Substitutions in a minibinder against a YadA-like family protein

The target is a YadA-like family protein from Enterobacteriaceae.

Target sequence: NKRVAANTAQLANHEQRITTLEQNTSARFSDLNSKIDDNRKRASAGIAGVAAMANIPQVLEHQTFAIGAGAGNTDGESALAVGFSARASQNTVVKASVSNDTQHNFVVGAGVAFGW

Starting binder sequence: SSNELFMIAFLKYVELVQKVDPDDEELQRDLQNIMKLMLKFIKTTDPEERLKIVEEILRLIDEAMEKVEAKN

All structures and binding effects described here are computed predictions, and none has been measured.

1. Problem: How does the starting binder, the first working design, respond to L31Y+I42W in helix 2? Solution: Predicted affinity is far lower, and the candidate is dropped. Y31 meets target F106 as leucine did. W42 hydrogen-bonds to the backbone of target I67 and reaches target A69, but leaves target V82, while binder L39 loses target L80. The bulky indole may disturb the fit along these strands, although the tyrosine could share the blame.

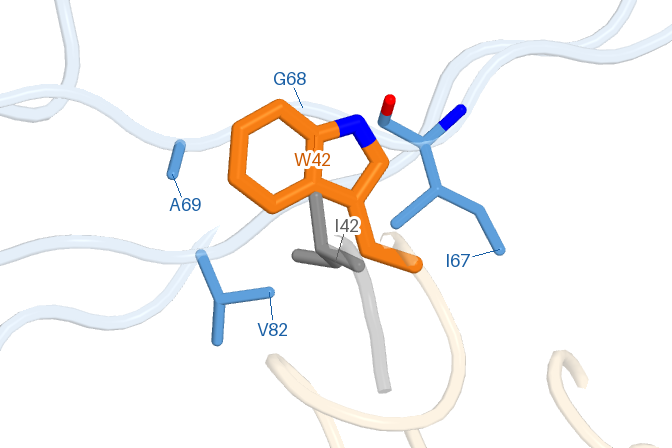
I42W near target I67, G68, A69 and V82, with the old side chain gray, the new one orange and target residues blue. Only one of the repeated predictions is pictured each time, with dashes for its possible hydrogen bonds; the discussion ignores those that don't recur across predictions.

2. Problem: What follows from M7I in helix 1 together with L31N in helix 2? Solution: Predicted affinity is about the same, so the working design stays. I7 keeps methionine's hydrophobic contacts with target F65 and F84, and N31 still lies against target F106. The unchanged partners suggest that position 7 accepts a branched side chain and that position 31 need not be hydrophobic.

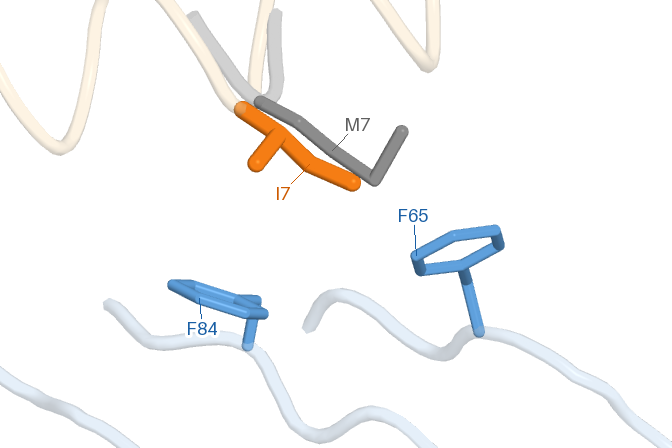
M7I beside target F65 and F84.

3. Problem: How does the binder fare with L31F+M35Q, both in helix 2? Solution: The calculation disfavors the pair, which is set aside. F31 retains target F106. Binder M35 lay across target V98, S99, N100 and F106, and glutamine gives these up for a hydrogen bond to the backbone of target L80. That bond is probably poor compensation for uncovering a largely nonpolar patch.

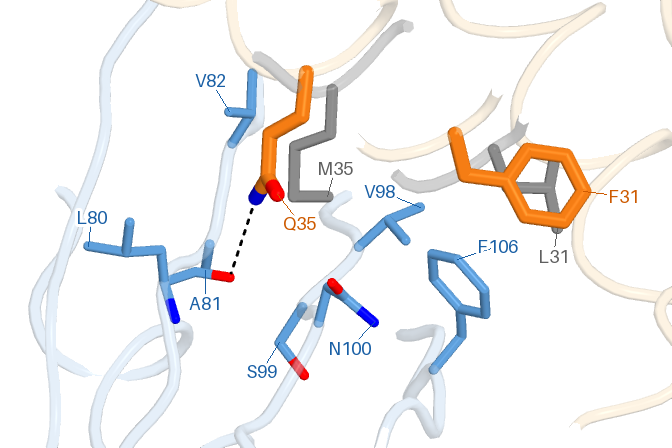
M35Q and L31F with target L80, V82, V98, N100 and F106.

4. Problem: What is the effect of Y13R in helix 1 with Q28D in helix 2? Solution: Predicted affinity decreases sharply, and neither substitution is kept. Binder Y13 rested on target V98, while Q28 only grazed target H104 and F106. The candidate cannot be placed reliably on the target, so its contacts are unknown. Replacing an aromatic ring with a charge beside a valine is a plausible cause.

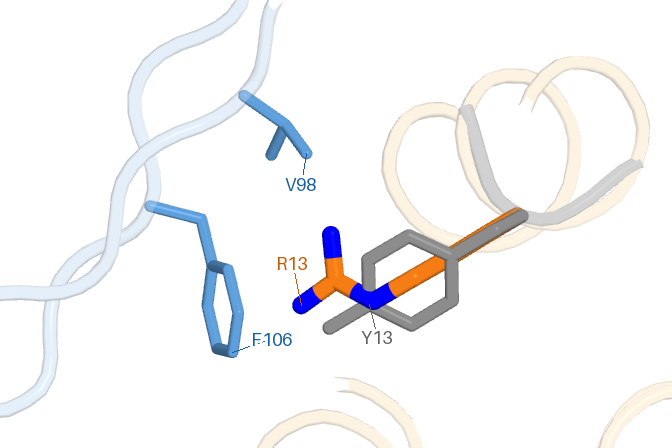
Y13R near target V98 and F106, with the candidate superimposed on the working design's pose.

5. Problem: Does Q28M+I42E, in helix 2, change predicted binding? Solution: The calculation shows little difference, and the working design stands. M28 makes fuller contact with target F106 than glutamine did. E42 keeps target I67 and G68 and trades target V82 for A69, perhaps using the nonpolar stem of its side chain. Either both substitutions are tolerated or a gain at one offsets a loss at the other.

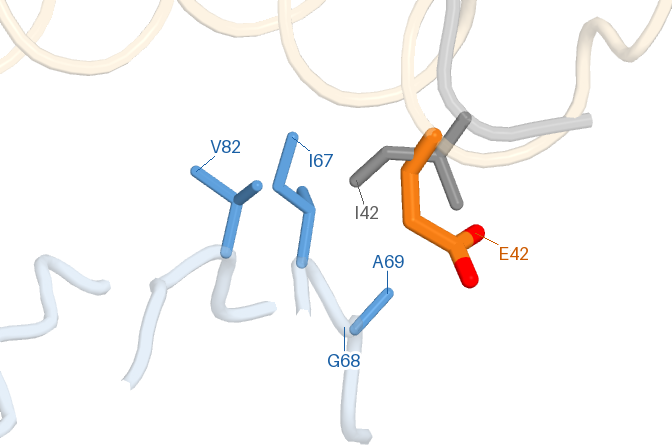
I42E among target I67, G68, A69 and V82.

6. Problem: What happens when M7I in helix 1 is paired with K43A in helix 2? Solution: Predicted affinity increases, and this candidate becomes the working design. I7 again takes over methionine's place against target F65 and F84, while neither lysine nor alanine at 43 engages the target consistently. These contacts do not explain the gain. Alanine may stabilize the helix, but neither substitution is tested alone.

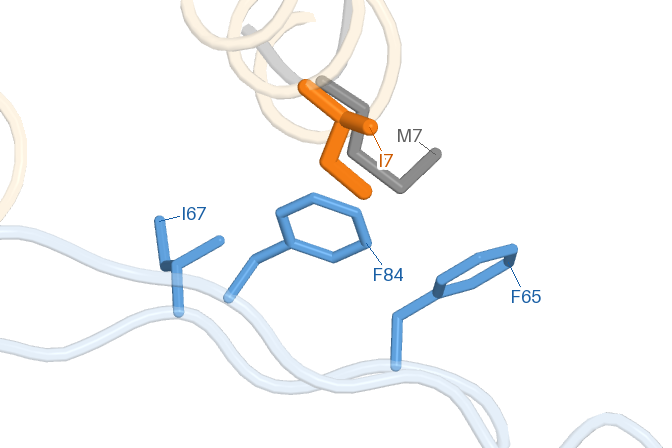
M7I with target F65, I67 and F84.

7. Problem: With I7 and A43 in place, what does L11R+Q32A do? Solution: It is strongly disfavored by the calculation and is discarded. In helix 1, L11 touched target F84, whereas arginine finds no lasting partner. In helix 2, Q32 lay against target H104 and F106, whereas alanine only brushes target N100 and F106. Both helices give up contact with aromatic residues, which probably accounts for the loss.

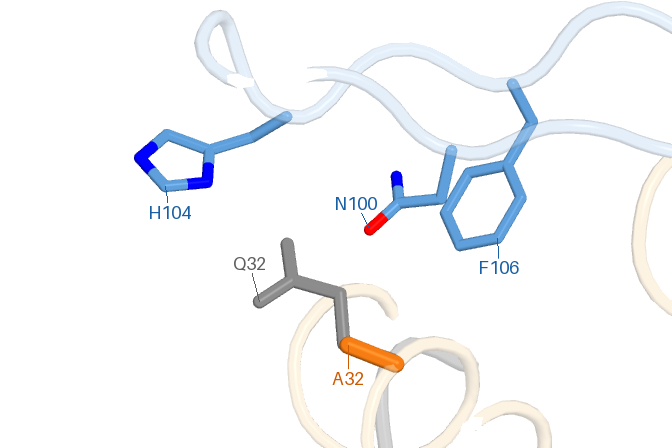
Q32A near target N100, H104 and F106.

8. Problem: How does F10L+L11M, in helix 1, compare with the working design? Solution: Predicted affinity is essentially unchanged, and the pair is not adopted. Binder F10 spanned target V82, G83, F84 and A96 through V98. Leucine keeps only the V82 to F84 stretch, and M11 preserves contact with target F84. Binder V17 and Q18 meanwhile gain target V108. The broad footprint of the phenyl ring appears dispensable.

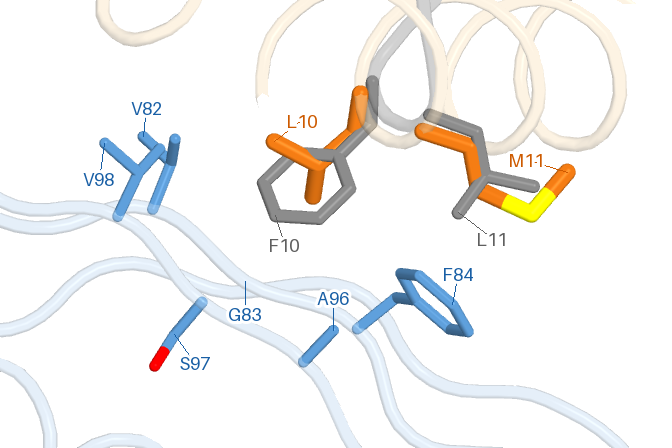
F10L and L11M over target V82, G83, F84, A96, S97 and V98.

9. Problem: What comes of F10Y in helix 1 with L31A in helix 2? Solution: Predicted affinity is lower, so the working design is retained. Y10 hydrogen-bonds to the backbone of target S97 but no longer covers target V82 and G83. Binder F6 loses target V82 and L11 loses target F84, while A31 still touches target F106. Accommodating the hydroxyl may unsettle helix 1.

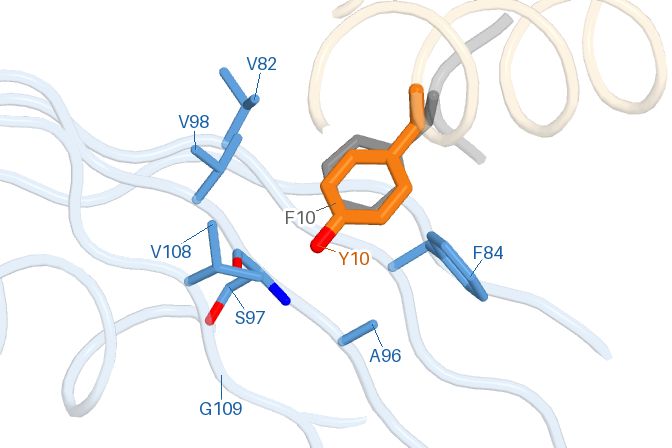
F10Y with target V82, F84, A96, S97 and V98.

10. Problem: How is Y13K+V14M, in helix 1, predicted to behave? Solution: The calculation heavily disfavors it, and it goes no further. Binder Y13 leaned on target V98, and V14 just reached target V108. No trustworthy binding arrangement emerges for the candidate. The resemblance to candidate 4 suggests that a positive charge suits position 13 poorly, though methionine may contribute.

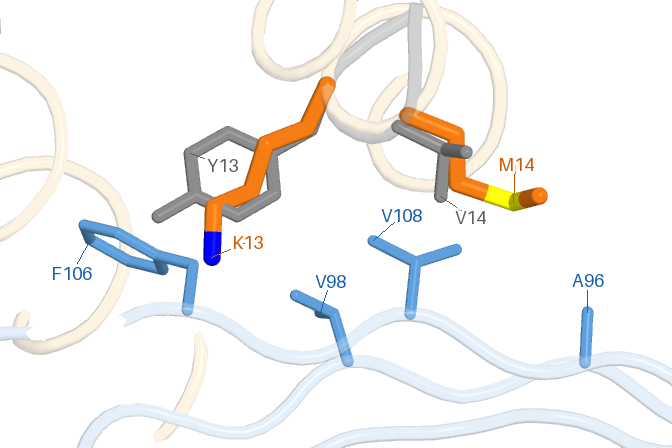
V14M and Y13K near target A96, V98, F106 and V108, overlaid on the working design's pose.

11. Problem: What results from L11P in helix 1 and L31S in helix 2? Solution: Predicted affinity holds roughly level, and the working design is unchanged. P11 gives up target F84, while S31 stays against target F106, which binder M35 now touches too. Proline usually strains a helix, and the contacts do not explain its tolerance. Losing target F84 at position 11 thus seems insufficient to explain candidate 7.

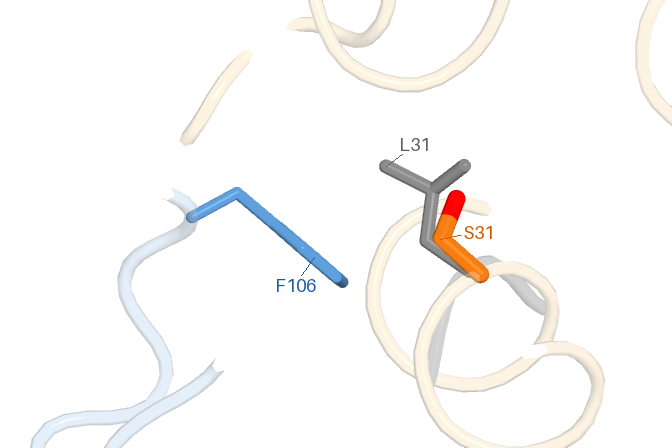
L31S beside target F106.

12. Problem: What does L31Q+L39I+I42V+R50D, spanning helices 2 and 3, do? Solution: Predicted affinity decreases, and the set is dropped. Q31 keeps target F106, and I39 keeps target L80 and V82. The shorter V42 touches target I67 and G68 but loses V82, as does binder F6, and D50 lacks arginine's faint contact with target I67. Thinner coverage of target V82 may matter, but no single cause can be assigned.

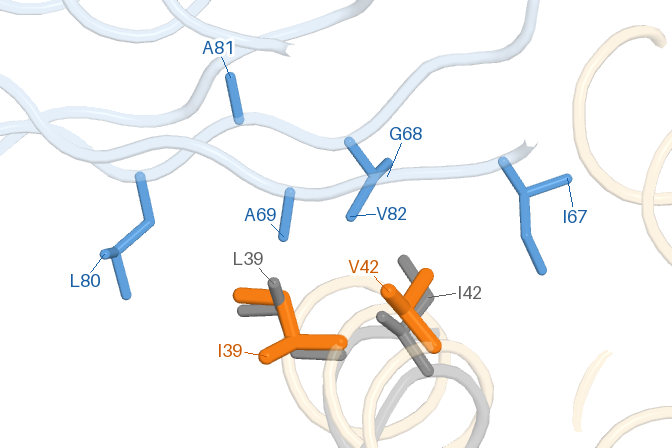
I42V and L39I with target I67, G68, L80 and V82.

13. Problem: How does the calculation treat F10Y+V14I in helix 1? Solution: Predicted affinity is much lower, and the candidate is not kept. Y10 retains phenylalanine's contacts and adds hydrogen bonds to the backbone of target V82, A96, S97 and V98. I14 meets target V98, where valine only skimmed target V108. The added contacts do not account for a loss. Tyrosine also appears in candidate 9, so burying its hydroxyl may cost more than the bonds return.

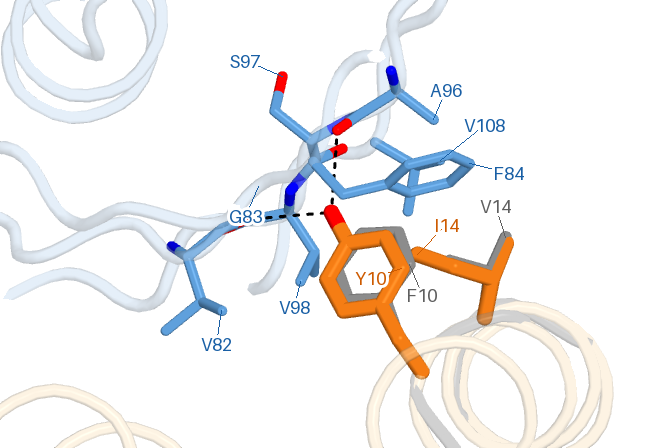
F10Y and V14I over target V82, F84, A96, S97, V98 and V108.

14. Problem: What is the outcome of Q32S+M35Q in helix 2? Solution: The pair is disfavored by the calculation and left behind. S32 exchanges glutamine's contacts with target H104 and F106 for a hydrogen bond to target N100. Q35 bonds to the backbone of target L80 and V98 and keeps target V82, but loses methionine's nonpolar contact with target V98 and S99. As in candidate 3, polar bonds seem a poor replacement for hydrophobic coverage.

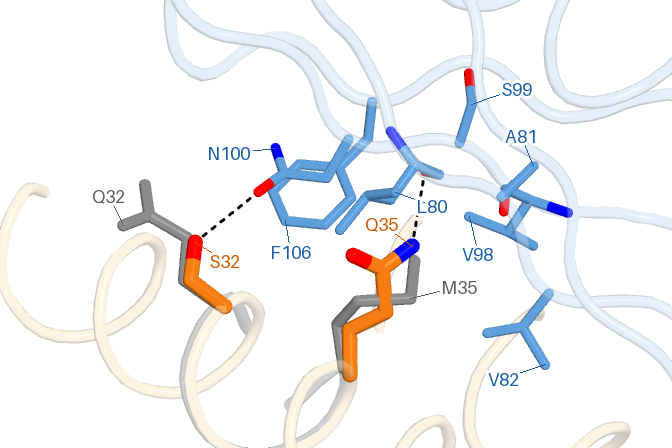
M35Q and Q32S with target L80, V82, V98, N100 and F106.

15. Problem: What follows from P22E in the loop and M35F in helix 2? Solution: Predicted affinity is higher, making this the working design. Position 22 has no persistent target partner before or after. F35 keeps methionine's target V82, V98 and S99 and extends to target L80, A81, N100 and F106, while binder Q32 gains a hydrogen bond to target N100. A flat ring bridging neighboring strands is the likely benefit, though it is not separated from P22E.

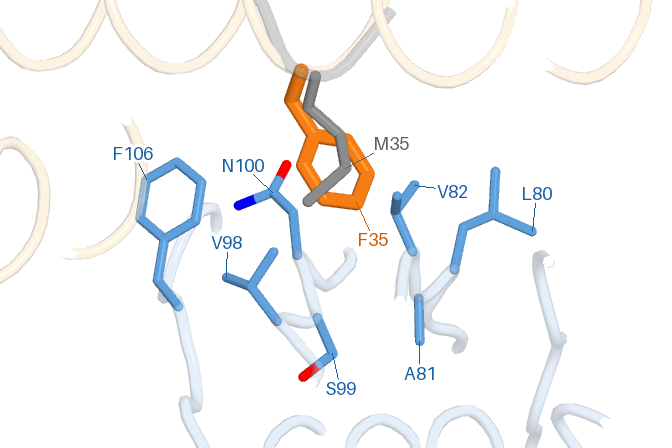
M35F across target L80, A81, V82, V98, S99, N100 and F106.

16. Problem: With E22 and F35 carried forward, how does I7K+L11F+Y13N+L39A fare? Solution: Predicted affinity decreases greatly, and all are discarded. In helix 1, K7 keeps target F65 but loses I67 and F84, F11 retains target F84, and N13 scarcely reaches target V98 and loses F106. In helix 2, A39 leaves target L80 and only brushes V82. Stripping several hydrophobic patches at once probably drives the result.

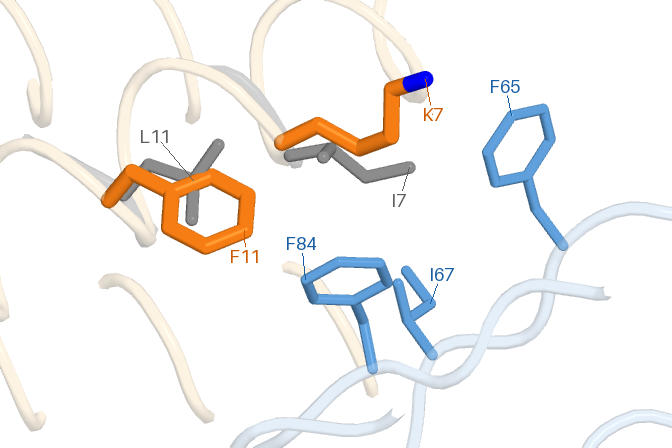
I7K and L11F near target F65, I67 and F84.

17. Problem: What is predicted for F10T+Y13F+L31N+R50K, spread over all three helices? Solution: The calculation favors this candidate, which becomes the working design. T10 retains only target F84 from phenylalanine's wide footprint. F13 keeps target V98 and F106, N31 keeps target F106, and position 50 remains unengaged. Binder N3 gains target I67, and V17 and Q18 gain target V108. A smaller residue at 10 may let helix 1 settle along its length, but the credit belongs to the combination.

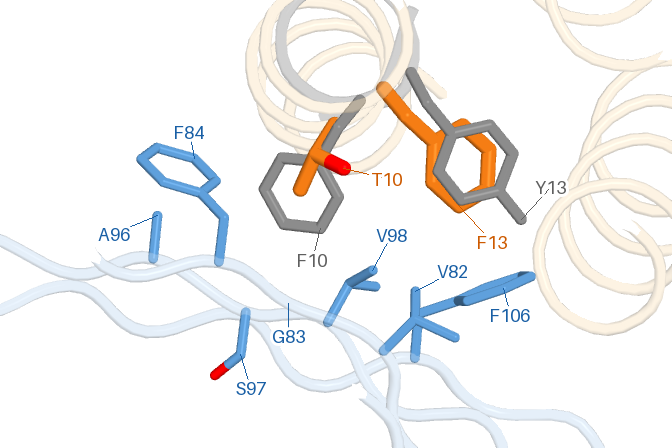
F10T and Y13F with target V82, F84, A96, V98 and F106.

18. Problem: How does this working design respond to N3L+V17A+E22V+F35M? Solution: Predicted affinity is far lower, so nothing is carried forward. In helix 1, L3 keeps target I67, but A17 nearly loses target F106 and V108. In the loop, V22 removes the salt bridge that E22 forms with target R42 in the working design. In helix 2, M35 gains target V82 but gives up L80 and A81. The lost charge pair and reduced nonpolar coverage could each contribute.

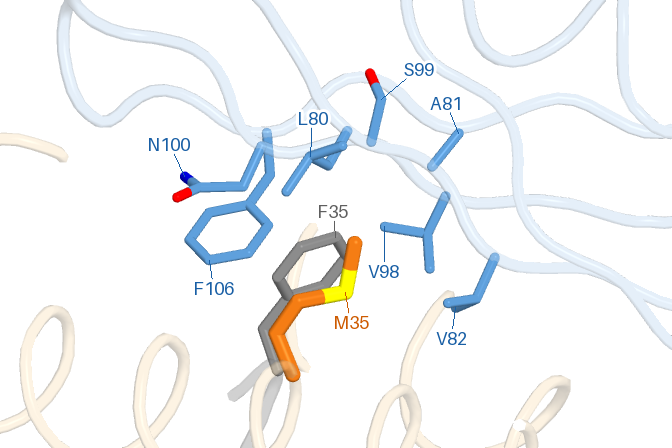
F35M with target L80, A81, V82, V98, N100 and F106.

19. Problem: What does V14I in helix 1 with K50R in helix 3 do? Solution: Predicted affinity is about the same, and the working design stays. I14 keeps valine's target V108 and adds target A96 and S97. R50 grazes target I67, which lysine did not engage, while binder N3 loses that contact. Isoleucine appears tolerable next to T10, but the extra contacts bring no net predicted gain.

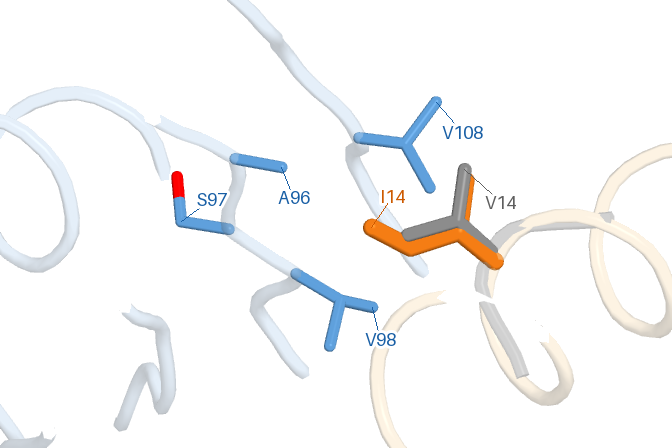
V14I beside target A96, S97, V98 and V108.

The best design overall is candidate 17, carrying M7I+F10T+Y13F+P22E+L31N+M35F+K43A+R50K. Its predicted affinity is far higher than that of the starting binder, and its interface is modelled with confidence.

Final binder sequence: SSNELFIIATLKFVELVQKVDEDDEELQRDNQNIFKLMLKFIATTDPEEKLKIVEEILRLIDEAMEKVEAKN

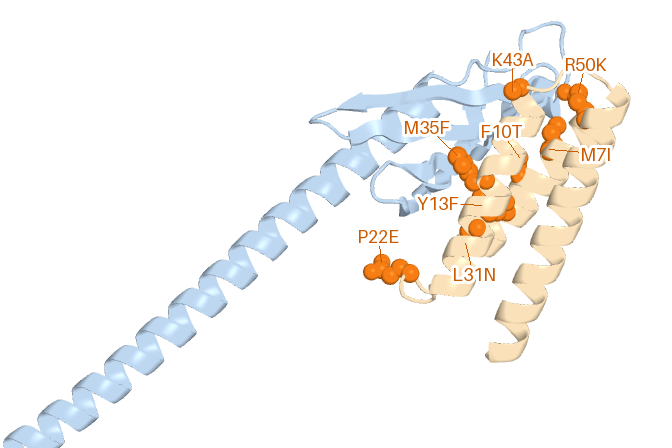
The final complex, with the target pale blue, the binder pale orange and side chains that differ from the start as orange spheres.

The predictions favor two helices laying mostly nonpolar side chains across the target's strands. Binder F6, I7, F41 and I42 cover the region around target F65, I67 and F84, while M38 and L39 meet target V82. Aromatic rings are favored at binder 13, against target V98 and F106, and at 35, spanning from target L80 to F106. Binder V14 and V17 cover target V108. Polar contacts in the favored design include binder Q32 with target N100 and the H104 backbone, and binder E22 with target R42. Position 10 accepts a smaller residue such as threonine or leucine, and position 31 accepts asparagine or serine.

Because every candidate combines substitutions, the cautions are inferences. The predictions argue against charged or small polar residues at binder 13, glutamine at 35, tyrosine at 10 and tryptophan at 42, and against shortening 17, 32 or 39. Candidates whose substituted side chains add hydrogen bonds to the target's backbone are consistently disfavored, so the calculation appears to prefer well-fitted hydrophobic coverage of these strands.